# Designing an antibody Fv against the toxin RelE

This site on RelE, an addiction module toxin from Bacteroidota, poses a problem of mixed charge. Glutamates lie among lysines and arginines, with little hydrophobic surface, so a binder must compensate for the water it strips from both acids and bases.

Target: MSFSISTLPLFDKQAKRLAKKYPSIKNDLAELIEKLADEPEQGTALGNGFYKIRLAIASKGKGKSGGARVITYVKVAHNNVYLTSIFDKSEKSTITDKELEQIFKLVP

Starting Fv: VH: QVQLVQSGAEVKKPGASVKVSCKAFGYRFTRYKMHWVRQAPGQGLEWVGWISPYSGRTNYAQKFQGRVTMTRDTSISTAYMELSRLRSDDTAVYYCARDPNKYSEDDDEDYWGQGTMVTVSS VL: DIQMTQSPSSVSASVGDRVTIACRASQSISDDLNWYQQRPGKAPQLLIYAASSLQSGVPSRFSGSGSGTDFTLTINSLQPEDFATYYCQQGFKSPYTFGGGTKLEIK

Predicted starting complex, target first:
């Protein structure tokens, strides 16, 4: 089964900023996107169709606690996954339920 | 302590079905996909499929499509694999295994059940 | 399906030896390669994930390398408990196929 991958404007802005800081981000994300098309439910379930994905940043080094986090929303009925937000774990430690509620309002 | 405990050995005739259970202990059952892997006597490992205990979604190797059904009961933290229209070449040890999930920041250890021998003979 | 080819199929070695085991994928799997150890009569146990990341509790004498299609498991200074069968597995695209295995035997 194959899913379509879409992005939100919030994600695009955040990814662009991180790509300036970590040159490998585009390749790291491309690998994740290919995996999500095959298996959309990656990472830790946050509830209500949201997932938090740990993304290793090759140019930053390896480590489960380091790297970036990608927030996805899986819309199973339409075979679509939205990349909703991405953040550097060193700059933001977690995402709140309130933030997820606001992100949900942006999903088409 | 994380542990996966499988149901006991089964002897079946060709054409029958078998349902193997895998009960999870010591972790949040819905946080990790569950794989099923089999090993025929003296042979290597063969991936059968996975189930997400969170959503109930499944993914099966094409070889088993139409004969395998994976389900779960989240209230008792148990995954199931049912294989129908059994053939003698389905004789194997069947393992459940928790997905190590490289994209999760949760604990990344793998855990395997002890295996369930399924023997298919006339 | 992605074919995983392991070589050699068996190795005889002595305690203290350095052993390498190769795994080749029929197409690029990036770094999504796992290595498992299986002792006789036991379930497999993960040693290495993401090609080179050691699983918790795995001795540092084990290491993995490679990306794309060619991967290597190395055991430095073999110990008696290392005599087992080793499998690679790709986790890139279903079906998540295993290599044929490499049996490591004491010489």
């Amino acid at each position: 089964m194959s899913f379509s991958i879409s992005t939100l404007p919030l994600f695009d802005k955040q990814a662009k900023r991180l790509a300036k800081k970590y040159p490998s981000i585009k390749n790291d994300l491309a690998e994740l996107i290919e995996k999500l098309a095959d298996e959309p439910e990656q990472g830790t379930a946050l509830g209500n169709g949201f997932y938090k994905i740990r993304l290793a940043i090759a140019s930053k080094g390896k480590g489960k606690s380091g790297g970036a986090r990608v927030i996805t929303y899986v819309k199973v009925a339409h075979n679509n996954v939205y990349l909703t937000s991405i953040f550097d774990k060193s700059e933001k430690s977690t995402i709140t339920d309130k933030e997820l509620e606001q992100i949900f309002k942006l999903v088409p | 302590q994380v542990q996966l405990v499988q149901s006991g050995a089964e002897v079946k005739k060709p054409g029958a079905s078998v349902k193997v259970s895998c009960k999870a202990f010591g972790y949040r059952f819905t946080r990790y996909k569950m794989h099923w892997v089999r090993q025929a006597p003296g042979q290597g490992l063969e991936w059968v499929g996975w189930i997400s205990p969170y959503s109930g979604r499944t993914n099966y190797a094409q070889k088993f499509q139409g004969r395998v059904t994976m389900t779960r009961d989240t209230s008792i933290s148990t995954a199931y694999m049912e294989l129908s229209r059994l053939r003698s070449d389905d004789t194997a040890v069947y393992y459940c295994a928790r997905d190590p999930n490289k994209y999760s920041e949760d604990d990344d250890e793998d855990y395997w059940g002890q295996g369930t021998m399924v023997t298919v003979s006339s | 399906d992605i074919q995983m080819t392991q070589s050699p199929s068996s190795v005889s070695a002595s305690v203290g030896d350095r052993v390498t085991i190769a795994c080749r994928a029929s197409q690029s799997i990036s770094d999504d390669l796992n290595w498992y150890q299986q002792r006789p009569g036991k379930a497999p146990q993960l040693l290495i994930y993401a090609a080179s990341s050691l699983q918790s509790g795995v001795p540092s004498r084990f290491s993995g390398s490679g990306s794309g299609t060619d991967f290597t498991l190395t055991i430095n200074s073999l110990q008696p408990e290392d005599f087992a069968t080793y499998y690679c597995q790709q986790g890139f695209k279903s079906p998540y196929t295993f290599g044929g295995g490499t049996k490591l035997e004491i010489k």

All structures and binding effects here come from computation rather than experiment. Numbering is sequential along each chain. Each step modifies the reference, the best design so far, and its replacements carry forward only if predicted binding improves.

## Light-chain D31G/Y49D

There is reason to expect that D31G/Y49D weakens binding. Gly31 in CDR-L1 removes an acid near target Glu31, but framework Asp49 loses the tyrosine's packing against target Lys64. That loss may outweigh any relief from repulsion.

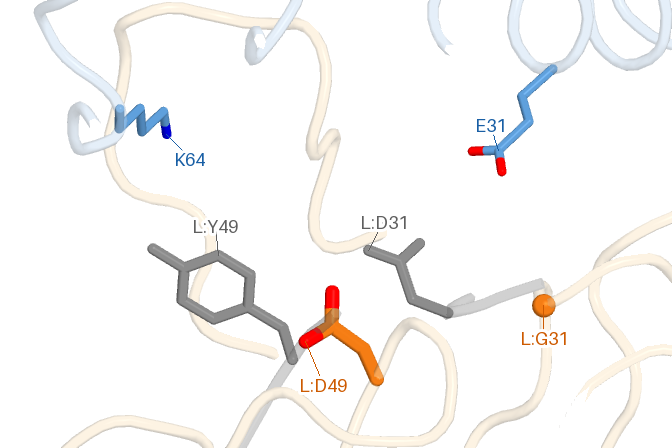
Light-chain D31G/Y49D near target Glu31 and Lys64, with old side chains gray, new ones orange and target residues blue. These views use one predicted model apiece and draw its polar contacts as dashes; the text follows the consensus of the predictions, so the two can differ.

## Heavy-chain K33A, light-chain S94T

With K33A/S94T, predicted affinity falls sharply. Lys33 in CDR-H1 ordinarily forms a salt bridge with target Glu39 and a hydrogen bond to the Glu41 backbone, while Ser94 in CDR-L3 has no stable contact. Alanine can make neither bond, but the variant cannot be placed reliably, so the cause is uncertain.

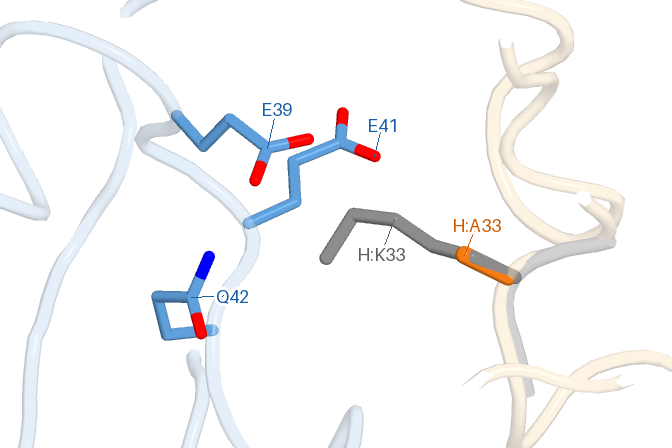
Heavy-chain K33A with target Glu39, Glu41 and Gln42.

## Heavy-chain K102Q/S104Y

Checked in silico, K102Q/S104Y looks like a major downgrade. In CDR-H3, Gln102 removes the charge that pairs with target Glu31, and Tyr104 adds bulk where serine grazes target Gly43, Thr44 and Arg54. Either could be why no convincing complex emerges.

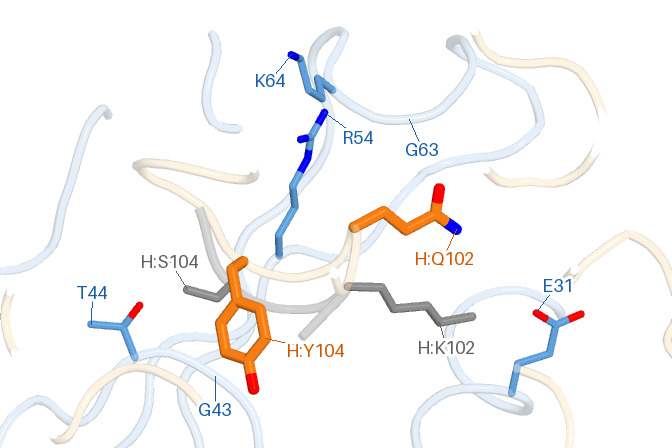
Heavy-chain K102Q/S104Y with target Glu31, Gly43, Thr44 and Arg54.

## Heavy-chain W50R/Y103H

Relative to the reference, modelled binding deteriorates with W50R/Y103H. Arg50 in CDR-H2 turns a hydrogen bond to target Glu39 into a salt bridge. His103 in CDR-H3 retains contact with target Ile53 and the Arg54 backbone but loses Leu32, Lys35 and Gln42. The lost packing may cost more than new salt bridges, here and elsewhere, repay.

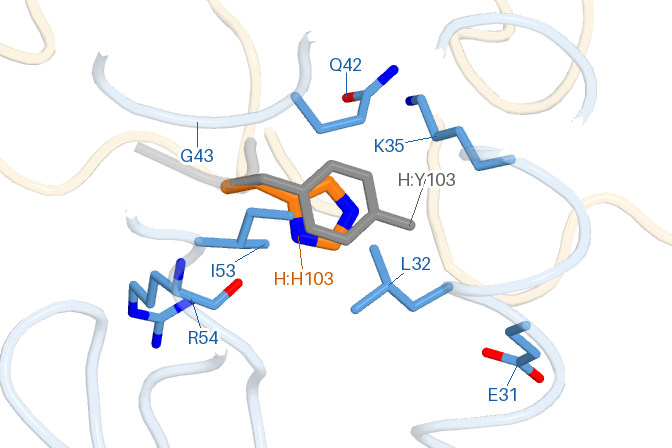
Heavy-chain Y103H with target Leu32, Lys35, Gln42, Ile53 and Arg54.

## Heavy-chain K33P, light-chain D31N

K33P/D31N is predicted to leave the complex about as stable, so the reference stands. Pro33 gives up the bonds to target Glu39 and Glu41, while Asn31 removes the like charge beside target Glu31. The effects may cancel, or both may be small.

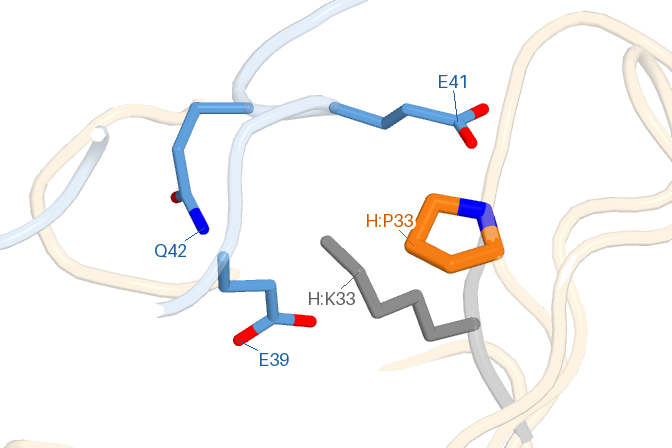
Heavy-chain K33P with target Glu39, Glu41 and Gln42.

## Heavy-chain R57L/K102E

Computation classes R57L/K102E as strongly affinity-reducing. Leucine replaces a CDR-H2 arginine resting against target Glu41, and Glu102 reverses the charge that pairs with target Glu31. Repulsion there is plausible, though the model offers no dependable geometry.

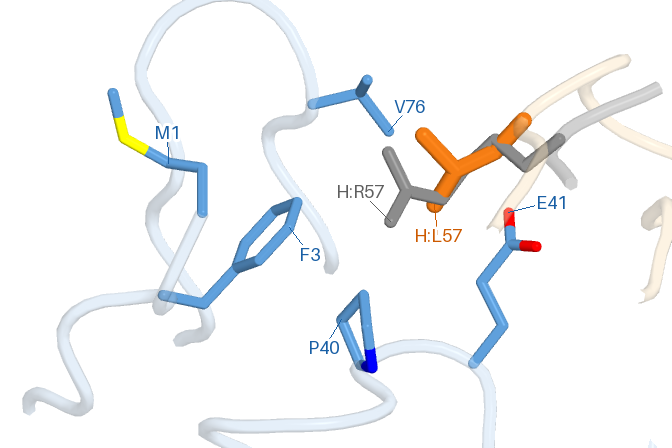
Heavy-chain R57L with target Phe3, Pro40 and Glu41.

## Heavy-chain K33A, light-chain G91D

K33A/G91D is expected to make binding much weaker. Alanine again removes the bonds to target Glu39 and Glu41. Gly91 in CDR-L3 hydrogen-bonds through its backbone to target Lys35, and adding a side chain might distort that loop. How the variant would sit is unresolved.

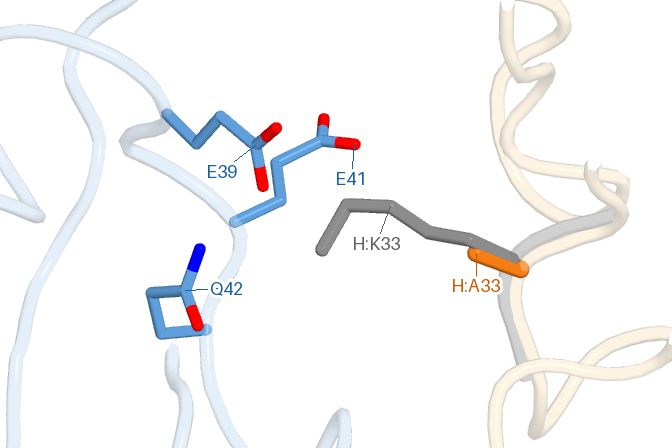
Heavy-chain K33A laid onto the reference pose, with target Glu39, Glu41 and Gln42.

## Heavy-chain P100V/Y103D

Predicted affinity is greatly diminished by P100V/Y103D. Pro100 only brushes target Lys64 but may shape CDR-H3. Aspartate is a poor substitute for the Tyr103 ring, which lies against target Leu32, Lys35, Gln42 and Ile53. No trustworthy structure is available to check either idea.

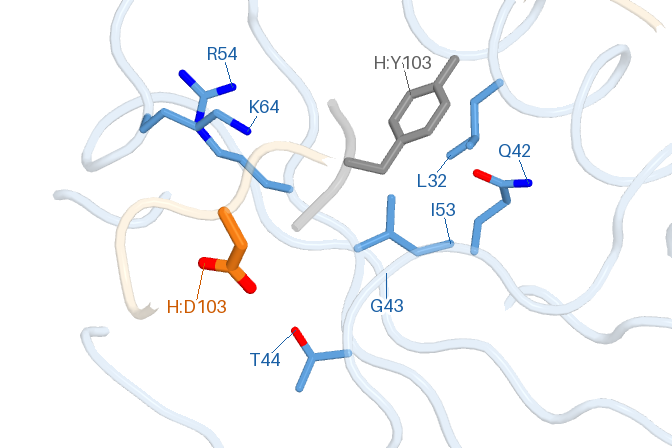
Heavy-chain Y103D laid onto the reference pose, with target Leu32, Gln42, Ile53 and Arg54.

## Heavy-chain Y103N, light-chain S52D

In silico, Y103N/S52D looks like a severe downgrade. The Tyr103 ring goes again, along with the CDR-L2 serine that hydrogen-bonds to target Lys62, and the Fv finds no clear placement. Asparagine is neutral, which suggests that lost packing matters at position 103 apart from charge.

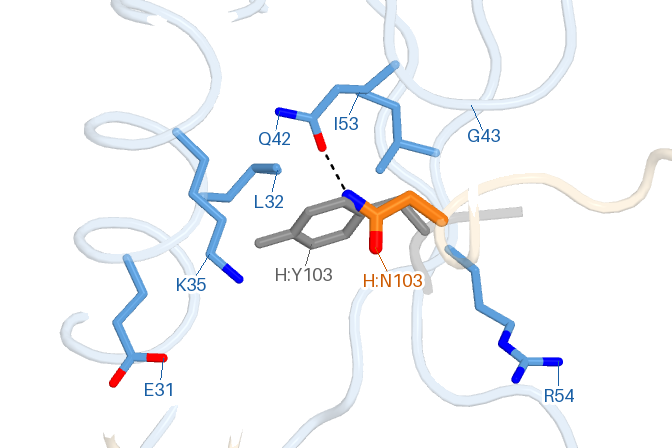
Heavy-chain Y103N with target Leu32, Lys35, Ile53 and Arg54.

## Heavy-chain K33Y/S104N

Modelled binding deteriorates steeply with K33Y/S104N. A bulky ring replaces the lysine bonded to target Glu39 and Glu41, and Asn104 enlarges a residue skimming target Gly43, Thr44 and Arg54. Crowding is possible at either spot, but the structure is too uncertain to tell.

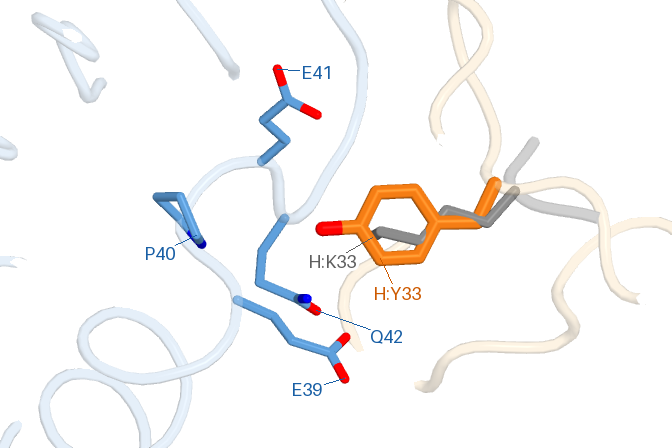
Heavy-chain K33Y with target Glu39, Pro40, Glu41 and Gln42.

## Heavy-chain R31K/S52M

R31K/S52M is predicted to stabilize the complex, and both replacements enter the reference. In CDR-H1, Arg31's packing against target Thr44 gives way to a hydrogen bond between the backbones of Lys31 and target Ala45. In CDR-H2, Met52 lies against target Glu41 where serine offered a hydrogen bond. Even glutamate has nonpolar carbons to cover, which may help, though neither replacement is tested alone.

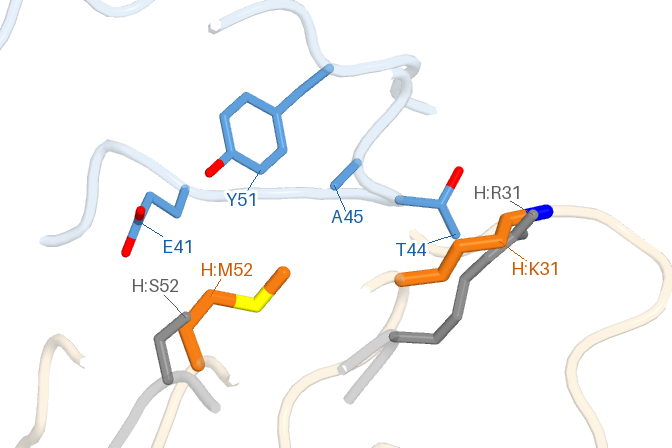
Heavy-chain R31K/S52M with target Glu41, Thr44, Ala45 and Tyr51.

## Heavy-chain K102Y, light-chain S94R

The prediction classes K102Y/S94R as strongly affinity-reducing. Tyr102 cannot keep the salt bridge to target Glu31, and Arg94 puts a long side chain where serine just reaches target Glu39. No binding mode is well defined, but the result fits a need for positive charge at position 102.

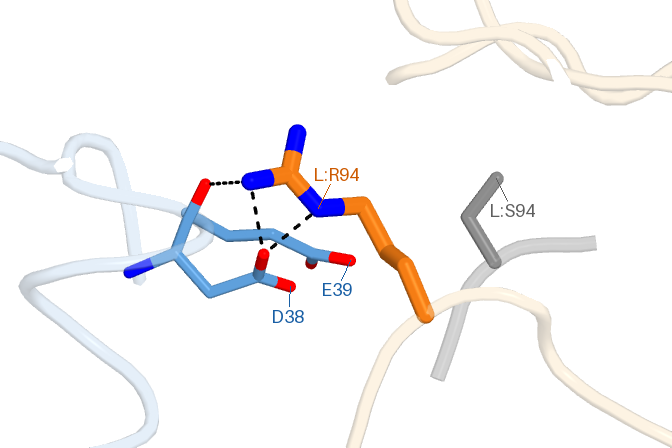
Light-chain S94R with target Asp38 and Glu39.

## Heavy-chain N101T/S104N

There is reason to expect much weaker binding from N101T/S104N. In the reference, Asn101 only grazes target Gln42 and Lys64, and Ser104 does the same at Gly43 and Arg54. These faint contacts do not explain the loss, and the variant has no reliable model.

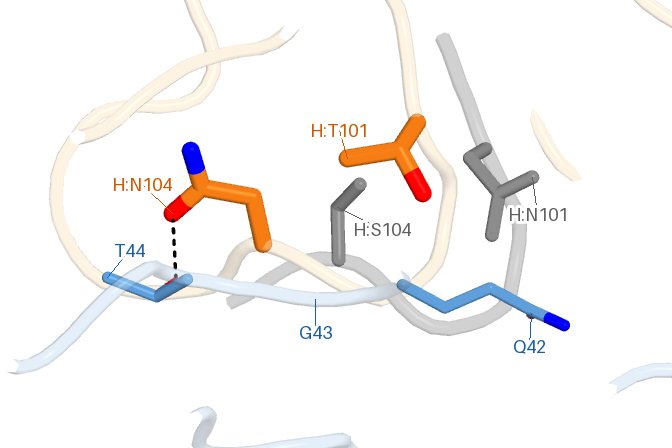
Heavy-chain N101T/S104N with target Gln42, Gly43 and Thr44.

## Heavy-chain Y103S, light-chain F92Q

With Y103S/F92Q, computed affinity drops far below the reference. Serine is too small to match tyrosine's packing against target Leu32, Lys35 and Ile53. Phe92 in CDR-L3 bonds to target Lys35 through its backbone, which glutamine could also do. The missing tyrosine thus seems the likelier cause, although the variant's placement is doubtful.

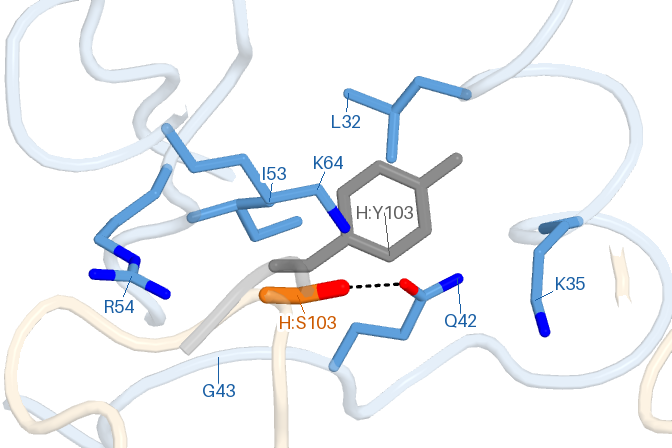
Heavy-chain Y103S with target Leu32, Lys35, Ile53 and Arg54.

## Heavy-chain S104D, light-chain S94T

Checked computationally, S104D/S94T looks like a downgrade. Asp104, like serine, scarcely reaches target Gly43 and Arg54. Thr94 stays in faint contact with target Glu39 and now brushes Asp38. These small changes do not account for the decline.

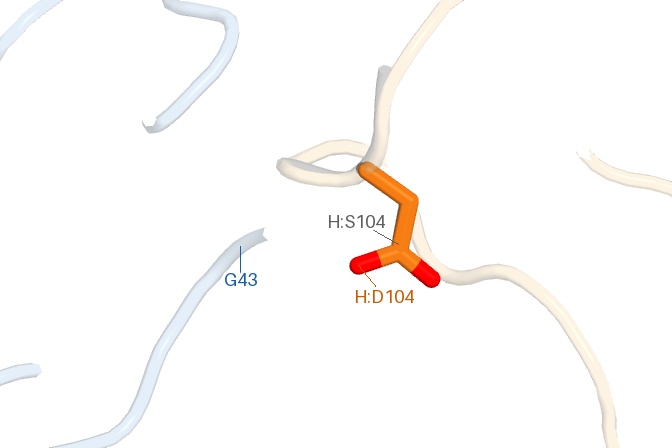
Heavy-chain S104D with target Gly43.

## Heavy-chain S104D/E105D

Predicted binding persists about unchanged with S104D/E105D, so neither is kept. Asp104 gains a hydrogen bond from its backbone to target Arg54, and Asp105 preserves glutamate's salt bridges to target Lys52 and Arg69. Charge appears to matter more than length at position 105.

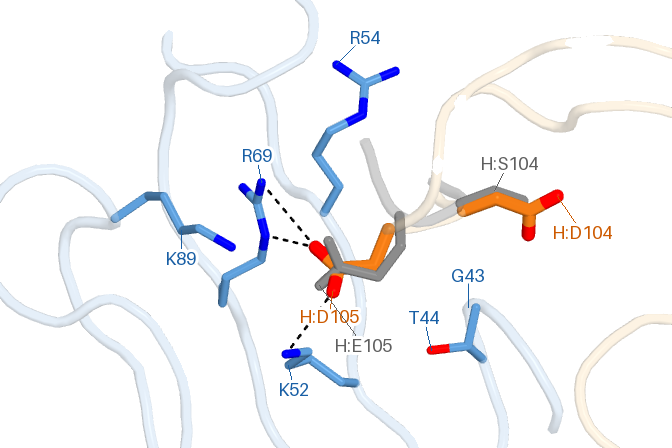
Heavy-chain S104D/E105D with target Lys52, Arg54 and Arg69.

## Heavy-chain K33Q, light-chain F92K

K33Q/F92K stabilizes the modelled complex, and both replacements carry forward. Lys92 keeps the backbone bond to target Lys35 and adds a salt bridge to Glu34. Gln33 trades lysine's bonds to target Glu39 and Glu41 for glancing contact, while heavy-chain Asp106 gains a salt bridge to target Arg54. The new charge pairs may explain the gain, and Lys33's bonds appear dispensable here.

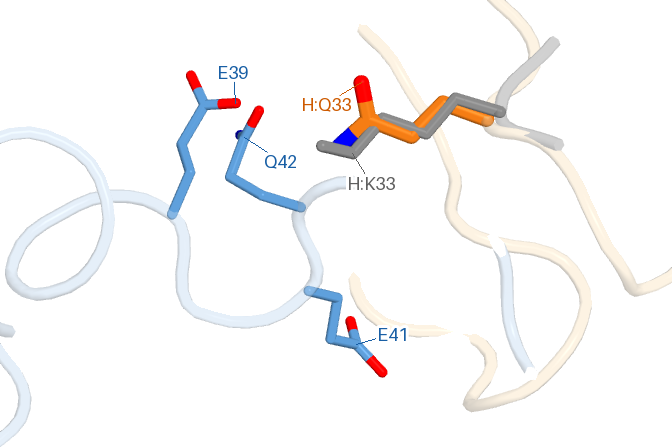
Heavy-chain K33Q with target Glu39, Glu41 and Gln42.

## Heavy-chain N59T, light-chain Y96W

N59T/Y96W is predicted to be strongly affinity-reducing. Tyr96 in CDR-L3 hydrogen-bonds to target Lys35 and Glu39 and rests against the latter. Tryptophan, larger and lacking the hydroxyl, holds neither. Thr59 in CDR-H2 loses only a marginal contact with Glu39, so the tyrosine is probably the greater loss. A new bond from light-chain Ser94 to Glu39 does not compensate.

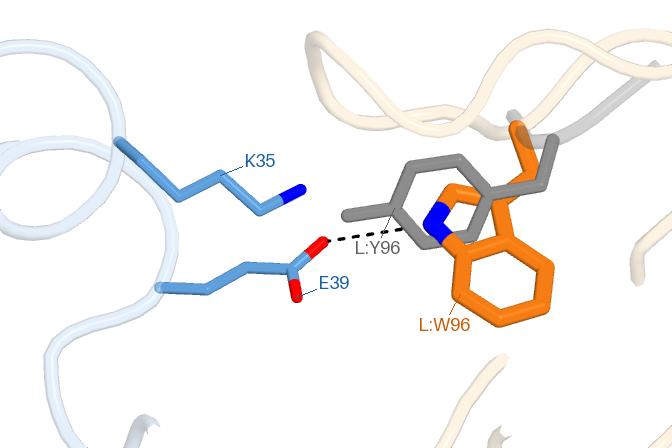
Light-chain Y96W with target Lys35 and Glu39.

## Final design

The best design carries heavy-chain R31K/K33Q/S52M and light-chain F92K. Its predicted binding is far better than that of the starting Fv, with moderate confidence in the modelled interface.

Final Fv: VH: QVQLVQSGAEVKKPGASVKVSCKAFGYRFTKYQMHWVRQAPGQGLEWVGWIMPYSGRTNYAQKFQGRVTMTRDTSISTAYMELSRLRSDDTAVYYCARDPNKYSEDDDEDYWGQGTMVTVSS VL: DIQMTQSPSSVSASVGDRVTIACRASQSISDDLNWYQQRPGKAPQLLIYAASSLQSGVPSRFSGSGSGTDFTLTINSLQPEDFATYYCQQGKKSPYTFGGGTKLEIK

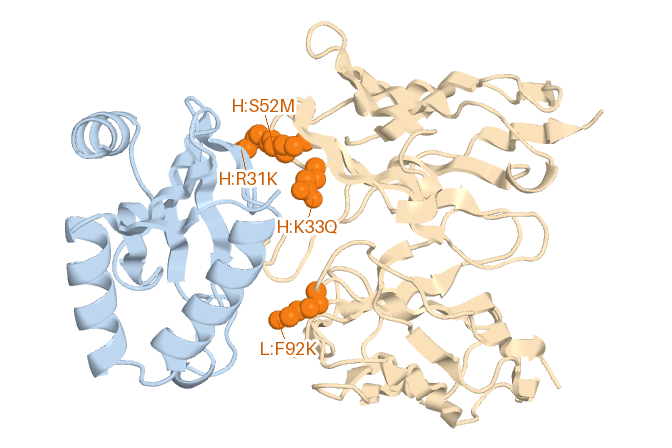
The whole final complex, with RelE pale blue, the Fv pale orange and side chains that differ from the start as orange spheres.

## What RelE wants from a binder

The predictions favor a large aromatic at heavy-chain position 103, where tyrosine covers target Leu32, Lys35 and Ile53 and pairs with the Arg54 backbone. They also favor light-chain Tyr96, whose hydroxyl can bridge target Lys35 and Glu39. Heavy-chain Trp50 shares the hold on Glu39, Met52 covers target Glu41, and Lys31 bonds backbone to backbone with target Ala45.

Around these contacts, the favored charges match locally. Heavy-chain Lys102 and Arg57 meet target Glu31 and Glu41, and light-chain Lys92 meets Glu34. Acids at heavy-chain positions 105 and 106 face target Lys52, Arg69 and Arg54.

Because replacements come in pairs, single-position advice is inferred. The predictions argue against shrinking heavy-chain Tyr103, removing the positive charge of heavy-chain Lys102 or enlarging light-chain Tyr96. Heavy-chain Ser104 is best left alone, and heavy-chain position 33 accepts glutamine or proline, whereas variants with alanine or tyrosine there fare poorly.